Scientist: What surface does this nanobody cover on its target, a DUF86 domain-containing protein from an unclassified Rhizobium? The target sequence, possibly just one domain, is: MSEIDRLLDYLHRMQSAATQAIDFTRDLQPDAFERDTKTQMAVAMAFVLIGEAATRLSSRFPDFVADHPEIAWAKIRGMRDLIAHDYGELDMPVVWRTLKNELPVLIDLISQLHSRRMQGE

The starting nanobody is: QVQLQESGGGLVQAGGSLRLSCAAAGRTGSIYAMGWFRQAPGKEREFVGTMYLRDGSTYYADSVKGRFIISRDNAKNTVYLQMNSLKPEDTAVYYCAAENLLDLRPAGYDYWGQGTQVTVSS

Computed backbone of the complex, before any changes:
Amino acid sequence: MSEIDRLLDYLHRMQSAATQAIDFTRDLQPDAFERDTKTQMAVAMAFVLIGEAATRLSSRFPDFVADHPEIAWAKIRGMRDLIAHDYGELDMPVVWRTLKNELPVLIDLISQLHSRRMQGE
Amino acid sequence: QVQLQESGGGLVQAGGSLRLSCAAAGRTGSIYAMGWFRQAPGKEREFVGTMYLRDGSTYYADSVKGRFIISRDNAKNTVYLQMNSLKPEDTAVYYCAAENLLDLRPAGYDYWGQGTQVTVSS
């Protein structure tokens, strides 16, 4: 697997997990999400998957990470650690706002980066 | 939810020092960074400095570098702003702010205190 193929794979893993989190909550209202422990845990696992891919990407491609500060790499990596060690510290209203307002932006940013790399840019 | 409470503001002579405190309560384990902003009358709110809680590293605006020092207590629930060599232009309302790990905006501050007044007289 080439280095560019590996970069694109990590970006795809992040995008796929973010899309799954959105899909799990597409028909929910905020108050329903806050009462839905099963969906909260499913979203949390999706966040872990995003954070794990971002960790691997950051380790192997530090210059790419430095070139793209529009993505909150350090927070995304820290997200995995928080969920794994301190699940009770998750602020579910913030999780909801991230699902609604930030994950779509992240998906769009990844799509643009993926498209540029596929074109050799 | 995180609540931030500032204290330590007041009136001080130019060249003097003050120490501000910001106590965090609630789900503090999700805090990524705690920092300080200030707003003088008629001006935009400006960044002063921040501390990243996972490694304790600090970052300061050029206007305060070398004069202001951010530190924390061992429990990591309180952050301090030591302001030395104060100038009249440091007069402002100082706000404590905190970034949540889960807020994916690169510089998104989710939580704000009510502010504390610092007045530096000539």

Colleague: It covers a patch of helices and adjoining loops, where hydrophobic side chains lie among charged ones. CDR3 makes most of the contacts, helped by CDR1 and CDR2. Every structure and binding effect here is a model's prediction, with no experiment behind it. Numbering runs sequentially along each chain and follows no antibody scheme.

Scientist: Take the binder mutant Y32M/R105K. In CDR1, Y32 rests against target A74 and K75. In CDR3, R105 touches target E102 and hydrogen-bonds to K75 through its backbone. What happens?

Colleague: The pair is predicted to diminish binding. The model cannot place this mutant reliably, and neither change can be blamed individually.

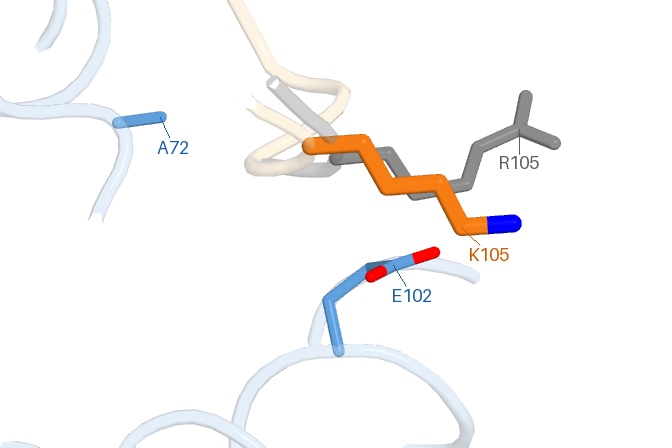
R105K is shown near target A72 and E102, with the old side chain gray, the new one orange and target residues blue. These views use one predicted model apiece and draw its polar contacts as dashes; the text counts only contacts that most of the models share.

Scientist: What about Y32Q alone, replacing the ring against target A74 and K75?

Colleague: It is less likely to bind than the starting design, by the model. Its placement is uncertain too, but flexible, polar glutamine may be a poor substitute for a flat ring against alanine and lysine's carbon chain.

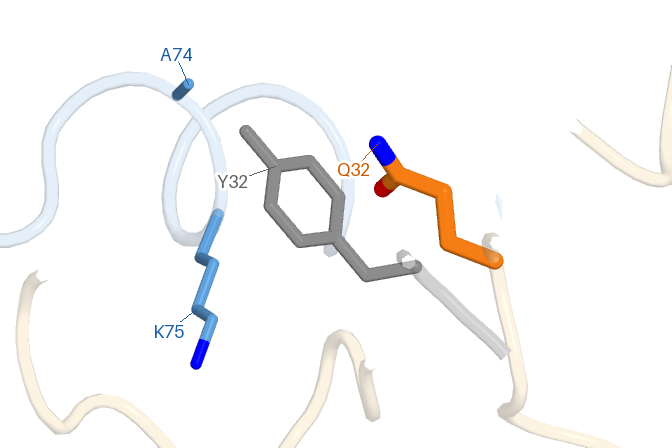
Y32Q is shown with target A74 and K75.

Scientist: CDR3's L104 nestles against target I76 and T98. How does L104F fare?

Colleague: The prediction is diminished binding. No trustworthy pose emerges, so I can only suggest that the rigid ring fits this spot less well than leucine.

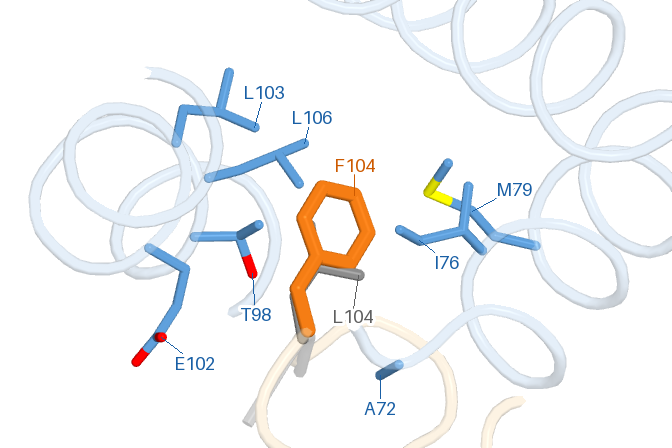
L104F is shown among target residues including I76, M79 and T98.

Scientist: In CDR1, R27 hydrogen-bonds to the backbone of target G88 and L90 and leans on D91. And R27H?

Colleague: That is predicted to boost binding, making it the best design so far. H27 lies against target E89 and D91, and binder R105 gains a salt bridge to target E102. However, arginine's hydrogen bonds go, as do binder G29's bond to E89 and binder D110's salt bridge to R97. Compact histidine may suit this loop, though the contacts don't clearly explain the gain.

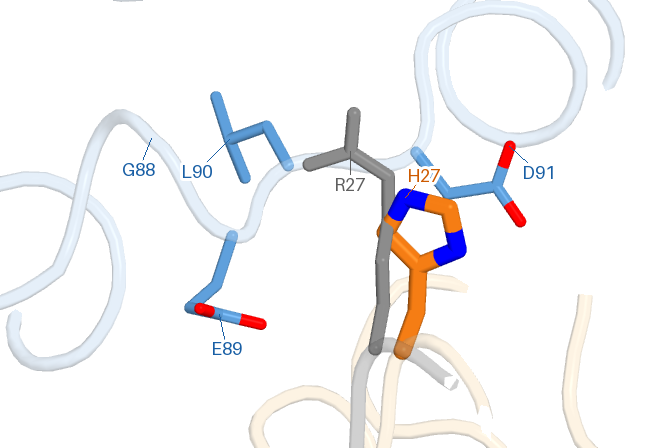
R27H is shown with target G88, E89, L90 and D91.

Scientist: With H27 in place, L104 touches target M79 and T98. What does L104R do?

Colleague: By the model, that mutant is far less likely to bind. There is no dependable pose, but putting a long, charged side chain beside methionine probably sacrifices hydrophobic packing.

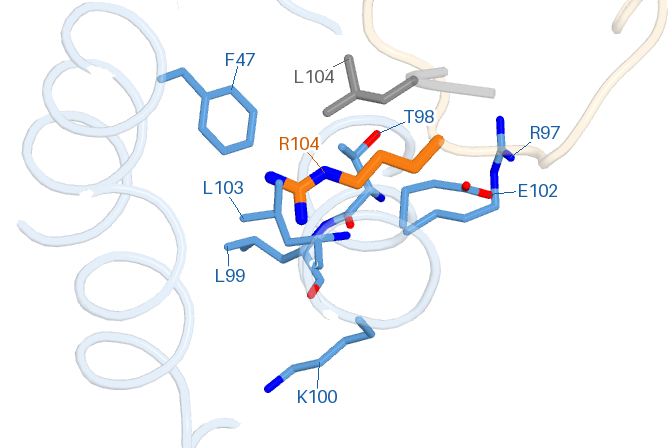
L104R, laid onto the earlier design's pose, is shown near target R97, T98, E102 and L103.

Scientist: CDR2's R54 contacts target G78 and forms a salt bridge with D81. How about R54K?

Colleague: Predicted binding is essentially unchanged, so R54 stays. Lysine keeps the salt bridge and gives up the packing, which suggests that either positive side chain can serve here.

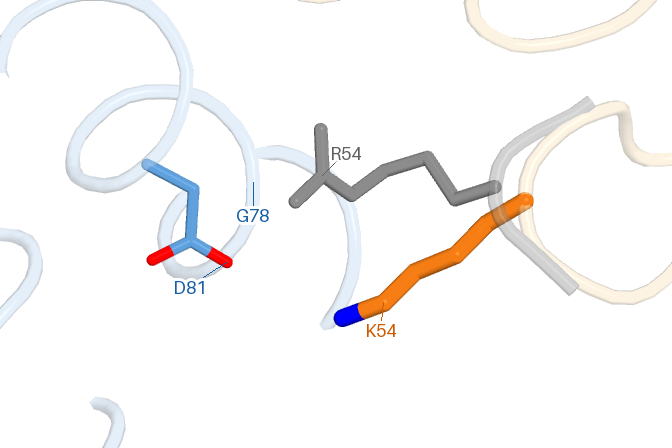
R54K is shown with target G78 and D81.

Scientist: CDR3's E99 lies against target K75 and forms a salt bridge with it. What comes of E99R?

Colleague: It is predicted to diminish binding sharply. The model finds no convincing arrangement, but the reversal presumably swaps attraction to K75 for repulsion.

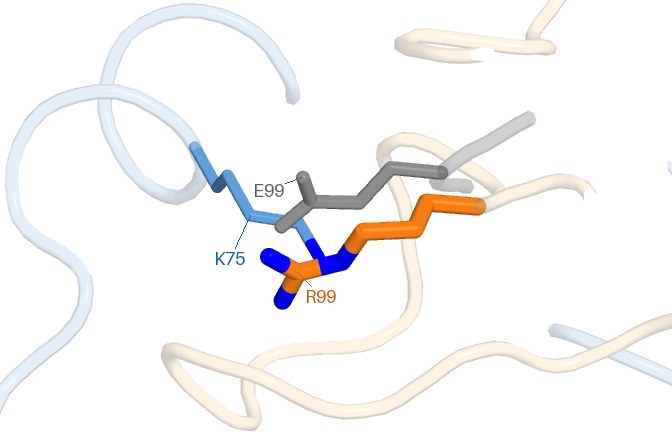
E99R is shown with target K75.

Scientist: Also in CDR3, D103 makes a backbone hydrogen bond to target K75 and sits near target E102. What about D103T?

Colleague: This mutant is far more likely to bind, by the model, and becomes the best design so far. T103 keeps the backbone bond, and binder L104 now also touches K75. Neutral threonine probably relieves repulsion between two nearby acids while preserving a bond that never needed aspartate's side chain.

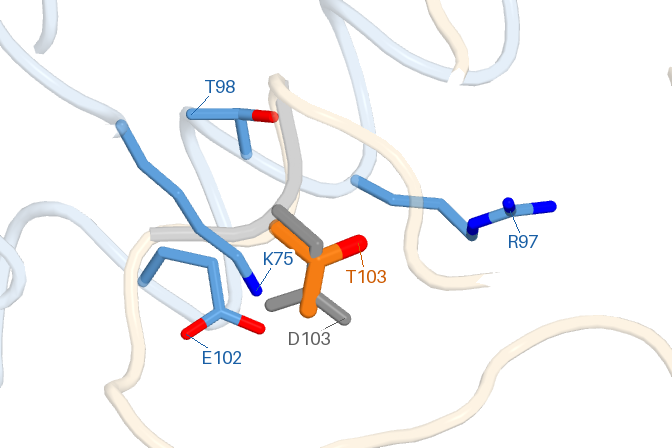
D103T is shown with target K75, R97, T98 and E102.

Scientist: In that H27 and T103 background, L104 contacts target K75, I76, M79 and T98. How does L104F do here?

Colleague: The model predicts greatly diminished binding. F104 loses K75 but keeps the other neighbours, reaches target L103 and L106, and makes a backbone hydrogen bond to E102. Binder N100 and T103 add bonds to K75. Those additions don't explain the drop. Perhaps accommodating the ring strains the loop, since touching more of the target need not mean fitting it better.

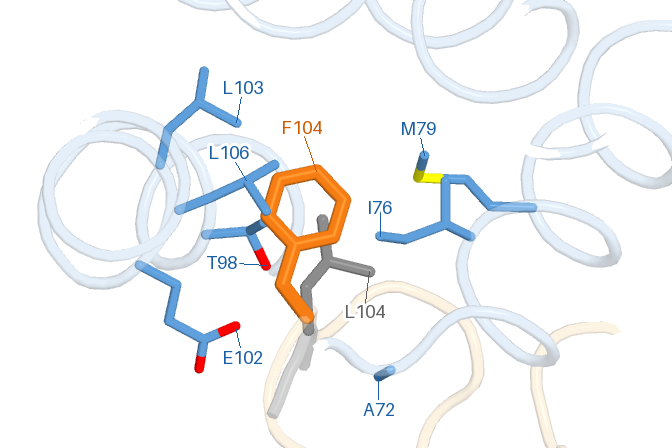
L104F is shown among target I76, M79, T98, E102, L103 and L106.

Scientist: Consider Y32E/L102F. Y32 sits against target A74 and K75, while CDR3's L102 touches M79 and V94 and bonds through its backbone to T98. What is the result?

Colleague: Together they make the nanobody much less likely to bind, by the model. E32 touches only K75. F102 keeps leucine's contacts and extends to target F47, L82, I83 and L90, while binder L104 picks up E102. Losing the ring at 32 could hurt, as could crowding at 102, but this pair cannot separate the two.

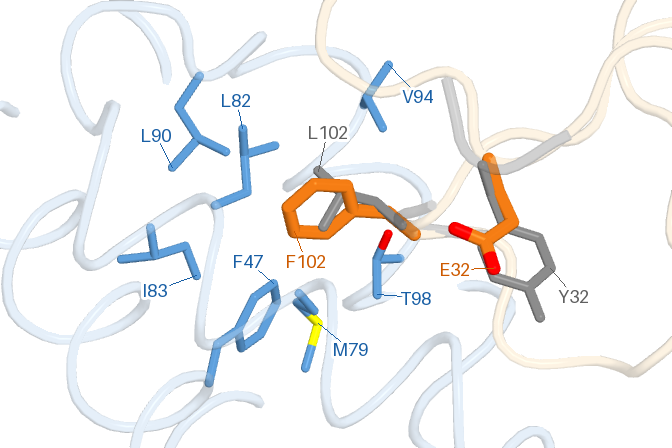
L102F/Y32E is shown with target residues including F47, M79, L82, I83 and V94.

Scientist: And G29D/L101H? CDR1's G29 only grazes target L82 and E89, while CDR3's L101 lies across K75, G78, M79 and L82.

Colleague: That combination is predicted to diminish binding severely. D29 lands near target D86, pairing like charges. H101 loses M79 and merely brushes its other neighbours, although binder L102 gains L82. Repulsion and poorer hydrophobic packing are both plausible causes, and their shares are unknown.

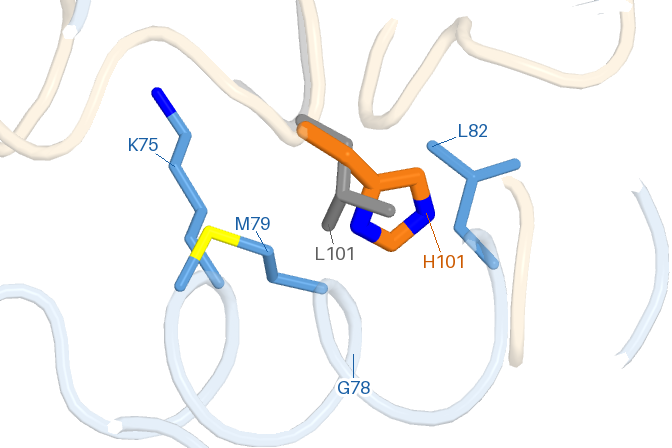
L101H is shown with target K75, G78, M79 and L82.

Scientist: What if L104, against target K75, I76, M79 and T98, is changed in L104N?

Colleague: The mutant is far less likely to bind, by the model, and its position on the target is unresolved. Asparagine is near leucine in size but polar. Taken with phenylalanine and arginine, it suggests that this site needs both leucine's shape and its hydrophobic character.

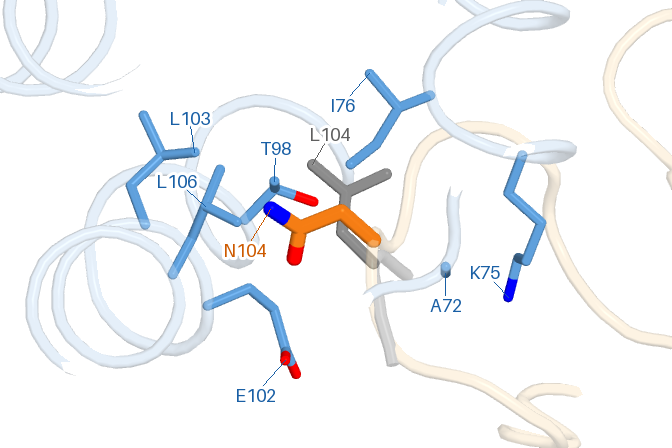
L104N is shown among target residues including K75, I76 and T98.

Scientist: CDR3's P106 rests on target E70, in a loop. What follows from P106G?

Colleague: Binding is predicted to diminish substantially. G106 has no lasting contact, and binder Y32, L102 and L104 lose target A74, V94 and K75 respectively. Binder T28 and G29 gain backbone bonds to E89, and N100 meets V94. That rearrangement suggests proline's rigidity helps hold CDR3 in shape, which flexible glycine would do poorly.

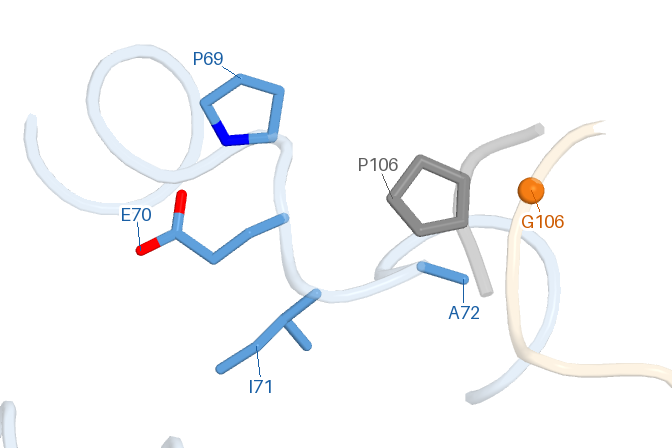
P106G is shown with target P69, E70, I71 and A72.

Scientist: How about Y32S, putting a small side chain where the ring meets target A74 and K75?

Colleague: By the model, it is much less likely to bind. S32 makes no persistent contact. Binder R54 and E99 lose their salt bridges, and Q1 loses a backbone bond to target D91. New bonds from binder N100 and T103 to K75, and L104's contact with E102, apparently don't compensate. The ring may help seat the wider interface.

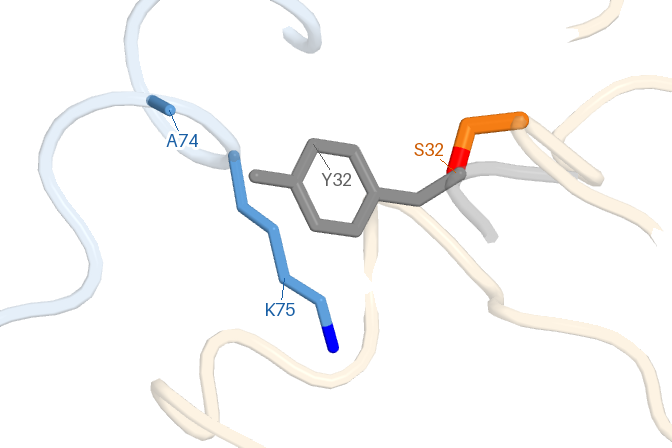
Y32S is shown with target A74 and K75.

Scientist: Then take G29N/Y32F, with G29 skimming target L82 and E89, and Y32 against A74 and K75. How does it compare?

Colleague: It is predicted to boost binding, so both changes join H27 and T103 in the best design so far. N29 lies against target D86 and hydrogen-bonds to it, F32 retains A74 and K75, and binder L102 gains L82. A neutral amide can donate a bond where aspartate would face repulsion, and tyrosine's hydroxyl appears dispensable. Still, neither change can be credited alone.

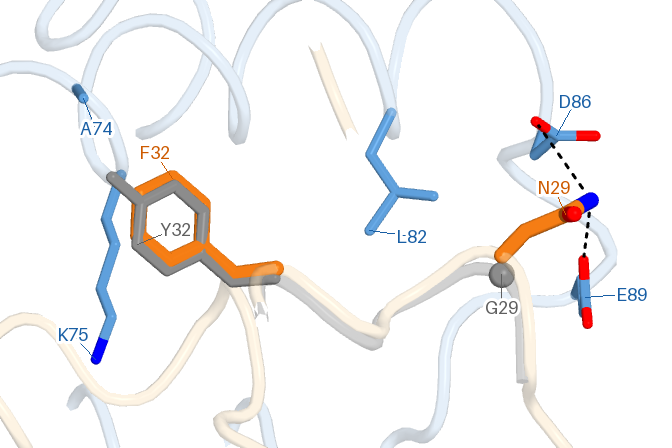
G29N/Y32F is shown with target A74, K75, L82, D86 and E89.

Scientist: T28 in CDR1 has no consistent contact with the target. What does T28N do?

Colleague: It leaves the nanobody less likely to bind, by the model. N28 just brushes target D91, while binder Q1 loses its bond to D91 and N29 its packing against D86. Even a residue without steady contacts may help position its neighbours.

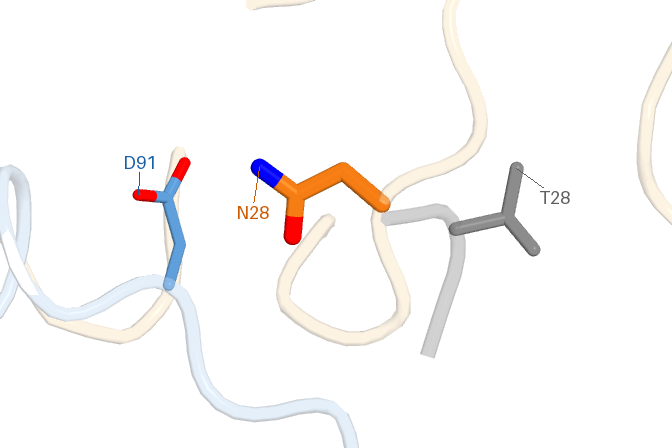
T28N is shown with target D91.

Scientist: And E99G, at the glutamate that lies against target K75 and pairs with its charge?

Colleague: The change is predicted to diminish binding. G99 holds no stable contact, so both the packing and the salt bridge are gone. The penalty is milder than with arginine, though in a different background, consistent with losing an attraction without adding repulsion.

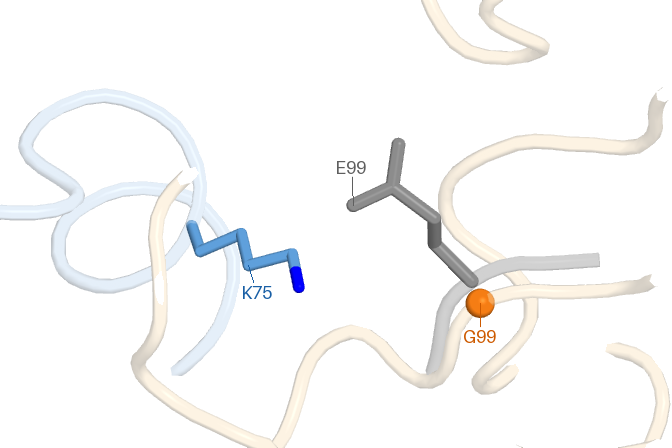
E99G is shown with target K75.

Scientist: Which design comes out best overall?

Colleague: R27H/G29N/Y32F/D103T, which has a confidently predicted interface and is far more likely to bind than the starting design, by the model. Its sequence is: QVQLQESGGGLVQAGGSLRLSCAAAGHTNSIFAMGWFRQAPGKEREFVGTMYLRDGSTYYADSVKGRFIISRDNAKNTVYLQMNSLKPEDTAVYYCAAENLLTLRPAGYDYWGQGTQVTVSS

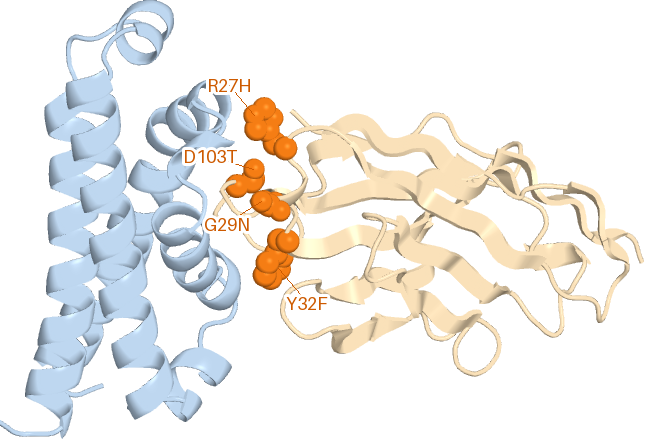
The whole final complex is shown with the target pale blue, the binder pale orange and side chains that differ from the start as orange spheres.

Scientist: So what does this target want from a binder?

Colleague: The predictions favor a binder built around target K75 and the neighbouring hydrophobic surface of I76, M79, L82 and V94. K75 is met by an aromatic ring at binder 32, glutamate at 99 and backbone bonds from 103 and 105. Leucines at 101, 102 and 104 cover the hydrophobic surface, with the evidence clearest for 104, since the others were changed only in pairs. Proline at 106 seems to brace the loop.

Around that core, they favor neutral threonine at binder 103 and arginine at 105 near target E102, arginine or lysine at 54 facing D81, histidine at 27 beside D91, threonine at 28 and, tentatively, asparagine at 29 facing D86. They disfavor losing the ring at 32, removing or reversing the charge at 99, loosening 106, and putting bulky or polar side chains at 104. They also argue against an acid next to target E102, and possibly next to D86.